User: The target is a type II bacterial toxin-antitoxin system ParE-like toxin domain-containing protein from Bacillota.

Target sequence: MALTCSSTKKMQKILKQVEKKNKKLYSEFNDQLSEIMNDPLTGARLKGDLNDFRSHDFKFQQVSLRICYAYHEDDQHVTLVYFGTRENFYRDVKRYVN

Starting minibinder: MEELLKELKEFVRAAKKSRKEAAKMLDSVDDKVEEMVESIPDEGEGKKSVKSYFIQILVALHRLANNPRNYERVVREIEELIELIEEKLQ

Folding the sequences together gives this model.
Amino acid sequence: MALTCSSTKKMQKILKQVEKKNKKLYSEFNDQLSEIMNDPLTGARLKGDLNDFRSHDFKFQQVSLRICYAYHEDDQHVTLVYFGTRENFYRDVKRYVN
Amino acid sequence: MEELLKELKEFVRAAKKSRKEAAKMLDSVDDKVEEMVESIPDEGEGKKSVKSYFIQILVALHRLANNPRNYERVVREIEELIELIEEKLQ
């Protein structure tokens, strides 16, 4: 099975805003997504009860950014759940809705 | 929350009987799980666990939508996550 990717509805809304407001960041996101798709095990596992979630961190113009995803090897599928700053999750959510 | 858990159990029941019927329910169930995830604050440790279980259900729904290798296993994972949420709420 070839590796496939989907995004939650929250992630889709985040990406639409990034594409509209910051095309350079959107291009960088797609480059970083390609790295995840080349090796979905590269992201660090999140802690807690749910160890299947992973974080892929990178910097863009001095801002630290995170792509949170789940990888299920049996399905060969990556599900993208969040993109934003580590420290500003609440602010990113407000910006998305506003 | 109890209403969503009832709907998820109905989805699981449908998914065990018919992939076609489950597919018809999937977008609506996905919307409701997404709304639940948005409503749960990140702050509480116990609430984070429930939120994380709902996020895992959301991820499993996306797996079902993308032709998983073992459809029945993904359905059982959703069922198990529902049970975990119910245990946390006790």

Expert: All structures and binding effects discussed here are inferred by computation, not observed in experiments.

User: What does D30→E + N66→K do to the binder?

Expert: The pair is predicted to weaken binding. D30, in binder helix 2, forms a salt bridge with target K9, and N66, in helix 3, rests against target H77. Glutamate keeps the charge but reaches farther, while lysine adds length and positive charge. The variant cannot be placed reliably, so neither substitution can be singled out. The starting design remains the baseline.

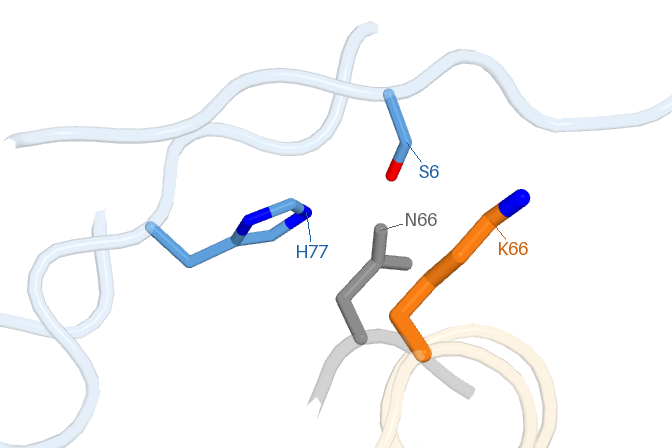
N66→K near target S6 and H77, with the old side chain gray, the new one orange and target residues blue. These views use one predicted model apiece and draw its polar contacts as dashes; the text counts only contacts that most of the models share.

User: How about P68→I + R69→A?

Expert: Predicted binding is sharply reduced, and the baseline stays. In the binder loop after helix 3, P68 grazes target D75, while R69 touches target M1 and D74 and makes a backbone hydrogen bond to D75. Losing both proline's rigidity and arginine's reach may unsettle this loop, though the variant's position is too uncertain to tell.

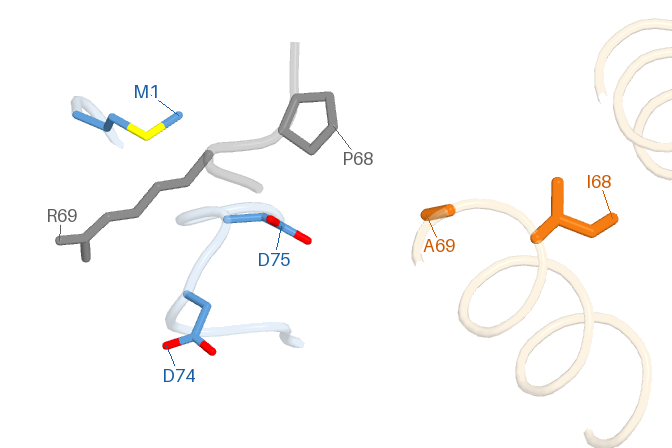
P68→I + R69→A near target M1, D74 and D75, with the variant laid onto the earlier design's pose.

User: And S52→Y + R63→P?

Expert: This is predicted to be severely damaging. Both sit in binder helix 3: S52 touches target L50, and R63 lies against target H72, hydrogen-bonds to it and forms a salt bridge with target D75. Proline cannot supply those polar interactions and tends to break helices, while tyrosine needs much more room than serine. No dependable complex emerges, and neither is kept.

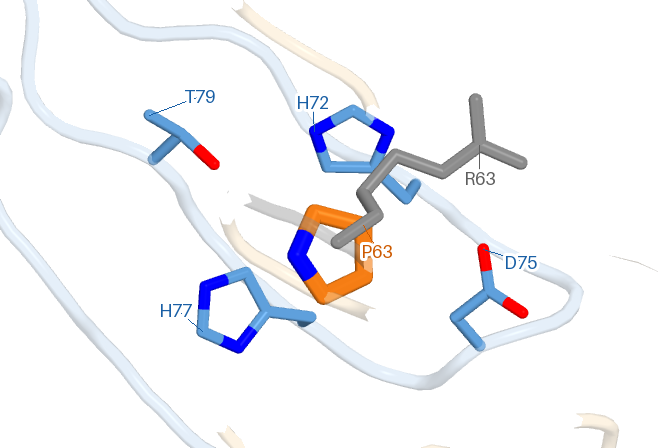
R63→P near target H72, D75, H77 and T79.

User: What happens with R63→L + N70→K?

Expert: It is expected to reduce affinity greatly, again leaving no reliable binding arrangement. Leucine suits a helix but offers neither a hydrogen bond to target H72 nor a charge for target D75. Binder loop residue N70 only brushes D75, so losing the arginine is the likelier cause, though this is not isolated. The baseline holds.

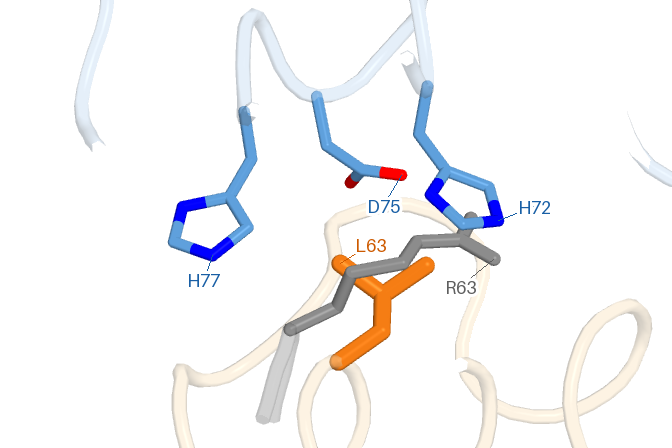
R63→L near target H72, D75 and H77.

User: What about I55→L + Q56→L?

Expert: This round is predicted to strengthen binding. Both helix 3 positions already touch target F53. Binder L55 keeps that contact and also reaches target F89 and Y90, while L56 meets target D52 as well as F53. Leucines plausibly cover this aromatic patch better, although their separate contributions are unknown. Elsewhere, binder E34 gains a hydrogen bond to the backbone of target K9, and binder R69 loses its bond to target D75. Both leucines enter the baseline.

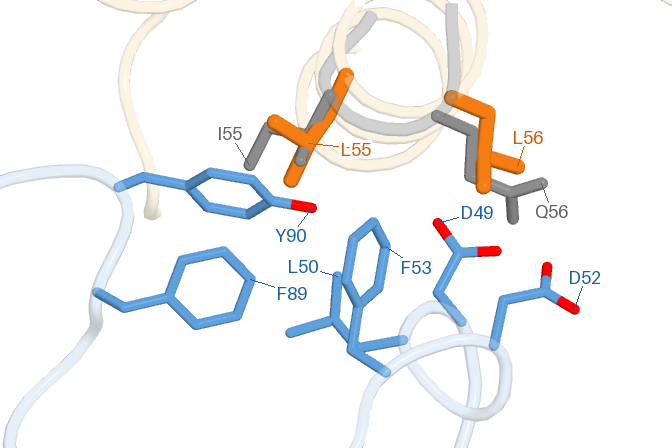
I55→L + Q56→L near target D49, L50, D52, F53, F89 and Y90.

User: How does D31→N + L58→Y fare?

Expert: Predicted binding falls steeply. Neutralizing D31 in binder helix 2 removes its salt bridge to target K9, leaving only a glancing contact. Y58, in helix 3, still meets target T8 and adds a hydrogen bond to the backbone of target K10, but binder E34 loses its bonds to the K9 and K10 backbone. The new bond apparently cannot make up for these losses, and the pair is dropped.

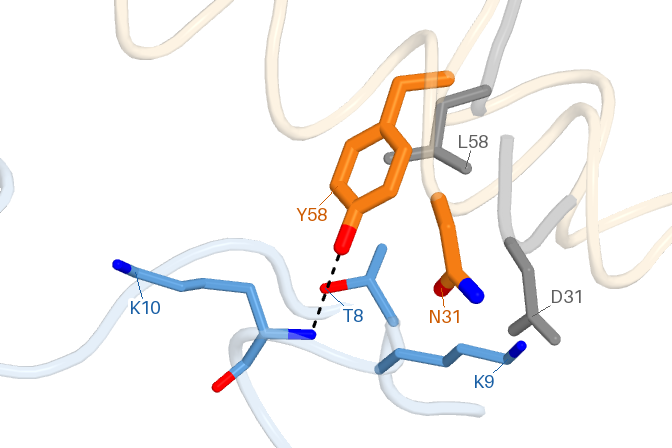
D31→N + L58→Y near target T8, K9 and K10.

User: What is the effect of E38→L + R63→Q?

Expert: The pair is predicted to weaken binding severely, with no trustworthy placement on the target. E38, in binder helix 2, pairs with target K10, and binder R63 with target D75. Both replacements are neutral, so neither salt bridge can form, even if glutamine could still donate a hydrogen bond. The baseline stands.

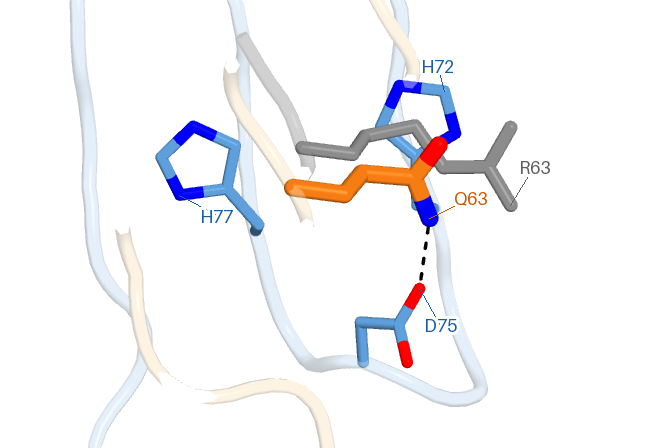
R63→Q near target H72, D75 and H77.

User: And D30→S + V37→T?

Expert: Predicted binding is essentially unchanged. In this baseline, binder D30 only skims target K9, and S30 makes no lasting contact. Position 37, also in helix 2, has none with either side chain. Binder D27 loses its salt bridge to K9, while binder E34 picks up target T8. These positions seem peripheral, and neither substitution is carried forward.

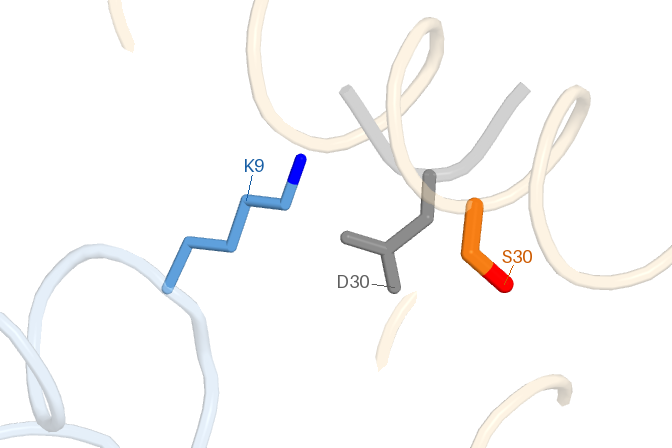
D30→S near target K9.

User: What about E43→R + L58→F?

Expert: A large drop in affinity is expected, and the complex is no longer well defined. Binder loop residue E43 has no persistent target contact, while L58 sits against target T8. Together with the tyrosine variant, this suggests that an aromatic ring fits poorly at 58, although the charge reversal at 43 could also matter. Both are discarded.

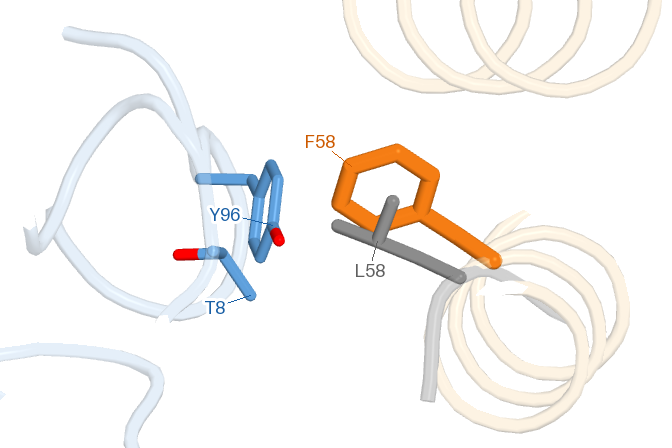
L58→F near target T8 and Y96.

User: How does E34→Y + L56→M compare?

Expert: It is predicted to be damaging. Binder Y34 touches target K10 and Y96 but gives up glutamate's hydrogen bonds to the backbone of target K9 and K10. Binder M56 loses target F53 and hardly reaches target D52, and the salt bridge from binder D27 to K9 disappears. Either weakened patch could account for the result, so the baseline keeps E34 and L56.

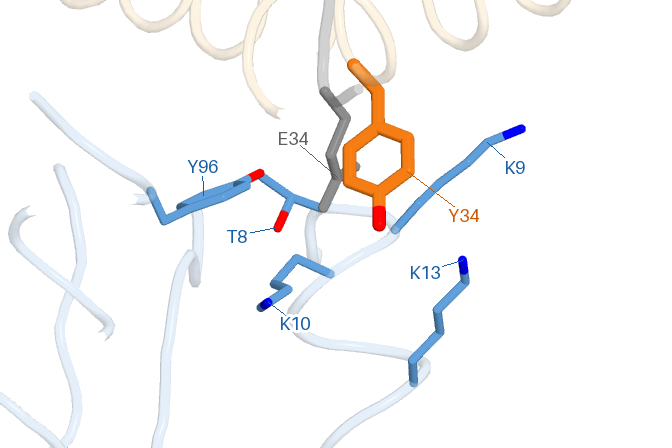
E34→Y near target T8, K9, K10, K13 and Y96.

User: And E34→L + R73→T?

Expert: Predicted binding is reduced. Leucine's side chain cannot hydrogen-bond, and binder L34 only grazes target K9 and K10. In binder helix 4, T73 loses arginine's salt bridges to target D74 and D75. Binder L58 also slips off target T8, and binder H62 off target T79. Polar anchors at both ends of the interface seem to matter, and the baseline stays.

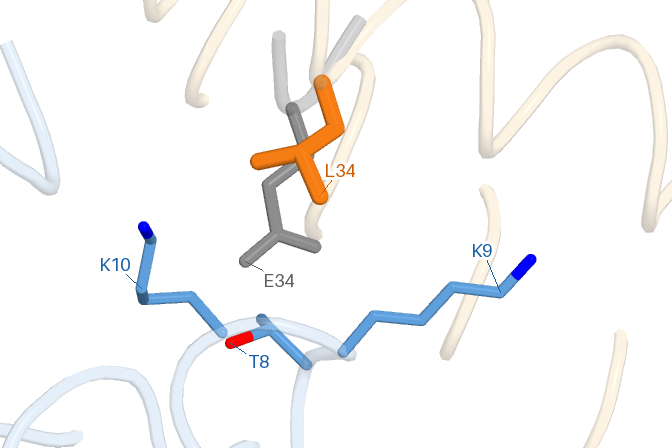
E34→L near target T8, K9 and K10.

User: What does D42→E + R69→H do?

Expert: These loop substitutions are predicted to be tolerated, with no clear gain. Binder D42 touches target Y90 and forms a salt bridge with target R91, whereas E42 lies against target K94 instead. Binder H69 keeps arginine's contact with target M1. Neither that salt bridge nor arginine at 69 appears essential, but the pair is not adopted.

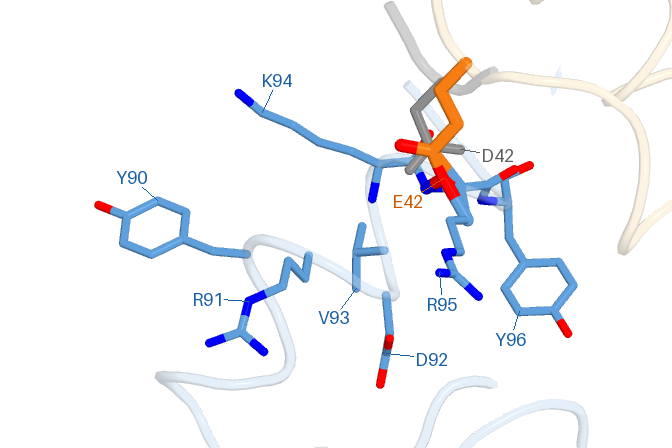
D42→E near target Y90, R91, D92, V93, K94, R95 and Y96.

User: What about D30→Y + S52→L?

Expert: This is expected to reduce affinity substantially, and the variant finds no convincing placement. Binder D30 is only lightly engaged with target K9, but binder S52 hydrogen-bonds to target Y90 in this baseline. Leucine removes that hydroxyl and, like the earlier tyrosine, adds bulk. Position 52 may need a small residue, though Y30 could contribute to the loss. Neither is retained.

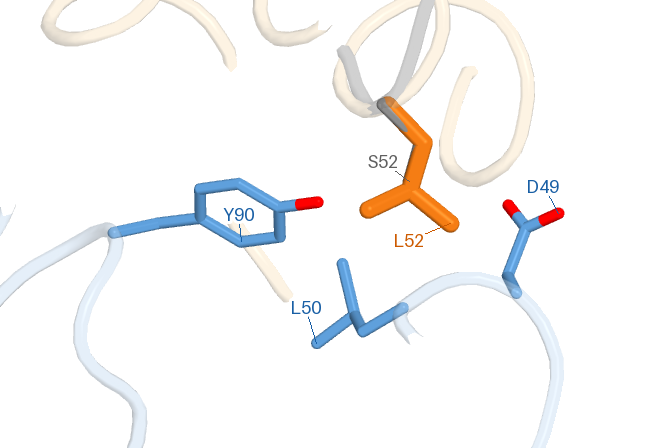
S52→L near target D49, L50 and Y90, with the variant laid onto the earlier design's pose.

User: How about D42→T + K51→F?

Expert: The pair is predicted to be advantageous. Binder T42 trades contacts with target Y90 and R91, including the salt bridge, for one with target R95. In binder helix 3, K51 touches target Y90, whereas F51 lies against target Y96. Both thus engage a target helix near the C terminus, where a nonpolar side chain may suit the tyrosine ring better than lysine does. The credit cannot be divided, and both join the baseline.

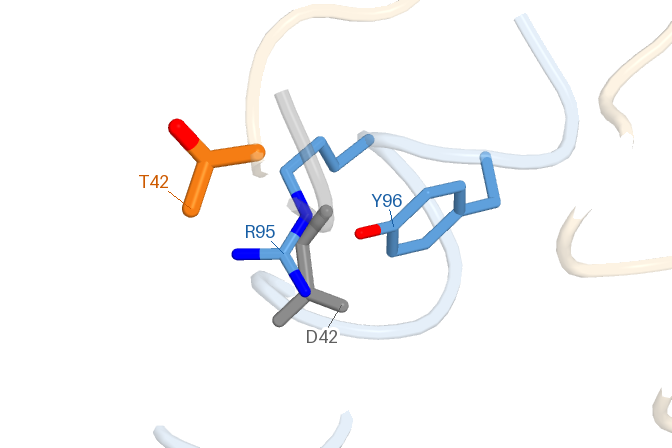
D42→T near target R95 and Y96, with the old binder laid onto the new pose.

User: What happens with K47→S + H62→Q?

Expert: Binding is predicted to weaken. Binder loop position 47 makes no stable target contact before or after. In helix 3, H62 spans target T8 and T79, but Q62 keeps only T79. Binder D31 also stops nestling against target K9, while binder R69 regains its backbone bond to target D75. Looser contact around T8 and K9 may be responsible, and the baseline is kept.

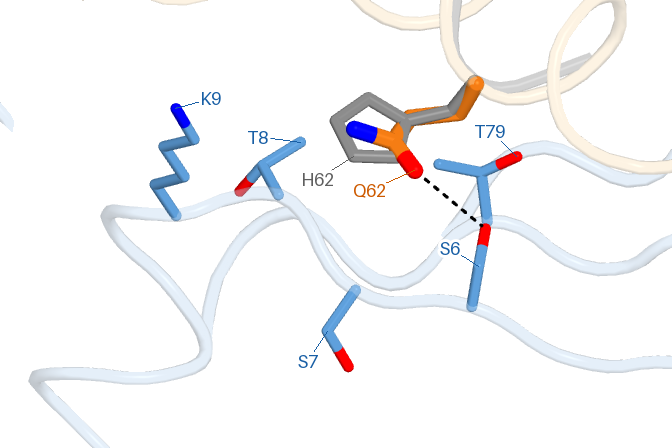
H62→Q near target S6, S7, T8, K9 and T79.

User: And I40→V + R63→G?

Expert: This is predicted to be highly damaging, with no credible bound arrangement. Binder loop residue I40 has no sustained target contact. Glycine at 63 removes the side chain that engages target H72 and D75, and may loosen helix 3. The shared pattern with proline, leucine and glutamine points to a need for arginine, which stays in the baseline.

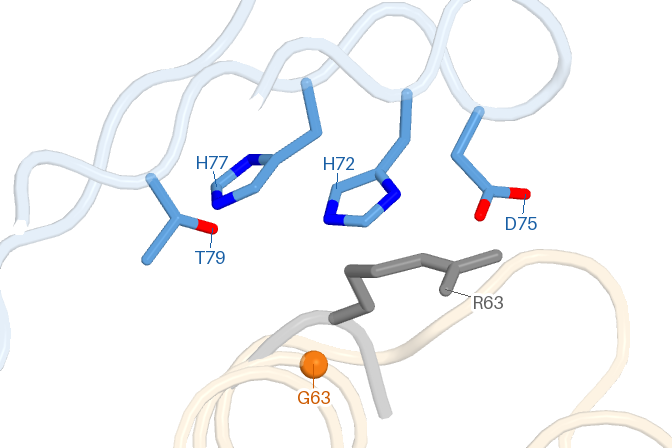
R63→G near target H72, D75, H77 and T79.

User: What is the outcome of D31→E + L56→F?

Expert: Predicted binding is greatly reduced, although binder E31 keeps the salt bridge to target K9 and binder F56 still touches target F53. Binder D27 and D30 lose their salt bridges to K9, and binder H62 leaves target T8 for a hydrogen bond to target S6. The larger side chains may shift the fit, but the contacts do not fully explain so large a loss. Both are set aside.

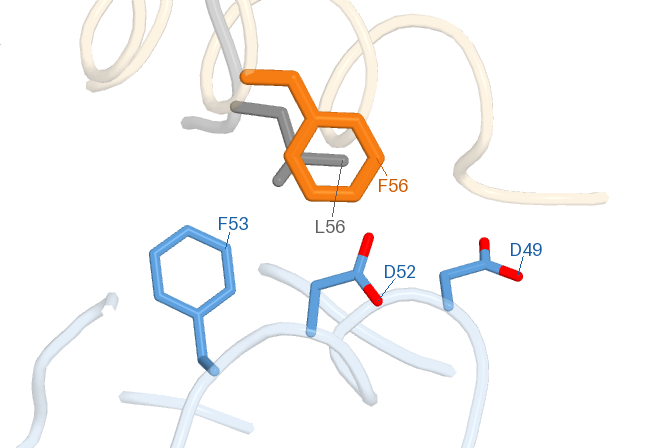
L56→F near target D49, D52 and F53.

User: What about V37→I + H62→Q?

Expert: Predicted binding stays about level. Binder position 37 still makes no lasting target contact, and this time Q62 touches both target T8 and T79, as histidine does. Glutamine can apparently serve here, so the loss with K47→S + H62→Q cannot be assigned to it alone. The baseline does not change.

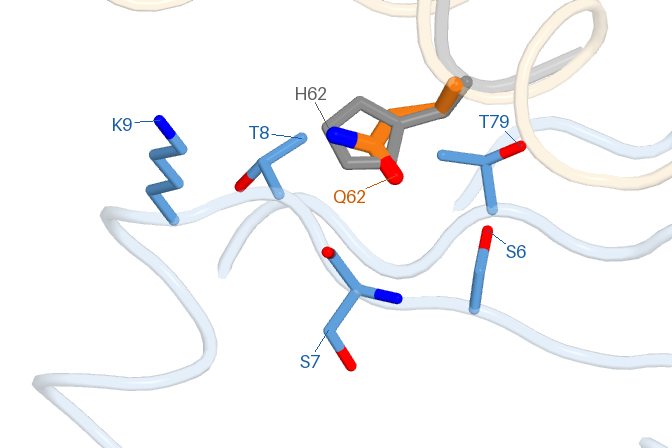
H62→Q near target S6, S7, T8, K9 and T79.

User: And S49→A + F51→L?

Expert: They are predicted to be tolerated, without improving binding. Binder loop residue S49 just brushes target D49, while A49 hydrogen-bonds to it through the backbone, which needs no hydroxyl. Binder L51 touches target R95 in place of Y96, and binder D31 sits less closely against target K9. An aromatic ring at 51 seems optional. Neither substitution is taken up.

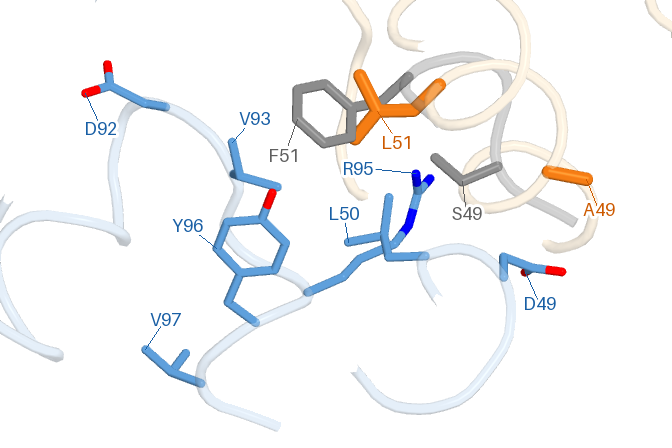
S49→A + F51→L near target D49, L50, D92, V93, R95, Y96 and V97.

User: Which design is best overall, and what does this target want?

Expert: The best carries D42→T + K51→F + I55→L + Q56→L. Its predicted binding is far better than the starting design's, and its interface is modelled with confidence.

Final sequence: MEELLKELKEFVRAAKKSRKEAAKMLDSVDDKVEEMVESIPTEGEGKKSVFSYFLLILVALHRLANNPRNYERVVREIEELIELIEEKLQ

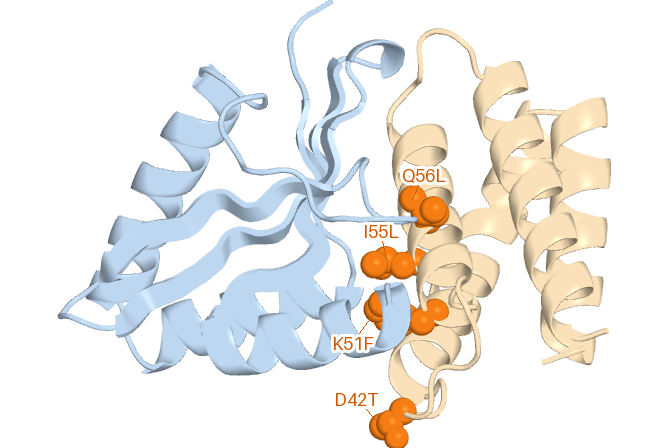
The whole final complex, with the target pale blue, the binder pale orange and side chains that differ from the start as orange spheres.

The predictions favor a nonpolar center on binder helix 3: L55, L56 and V59 around target F53, L58 against target T8, and phenylalanine or leucine at 51 toward target R95 and Y96. Binder 62 can be histidine or glutamine, ideally reaching both target T8 and T79, and T42 accompanies F51 in an improved design.

On one flank, they favor acidic residues on binder helix 2 facing target K9 and K10, particularly D31, E38 and E34, the last of which hydrogen-bonds to the target backbone. On the other, they favor binder R63 against target H72 and D75, supported by R73 pairing with target D74.

They disfavor replacing binder R63, nonpolar or aromatic residues at 34, aromatic rings at 58, bulk at 52, and methionine or phenylalanine at 56. Because substitutions come in pairs throughout, each of these preferences is an inference, with the repeated losses at 63 giving the strongest support.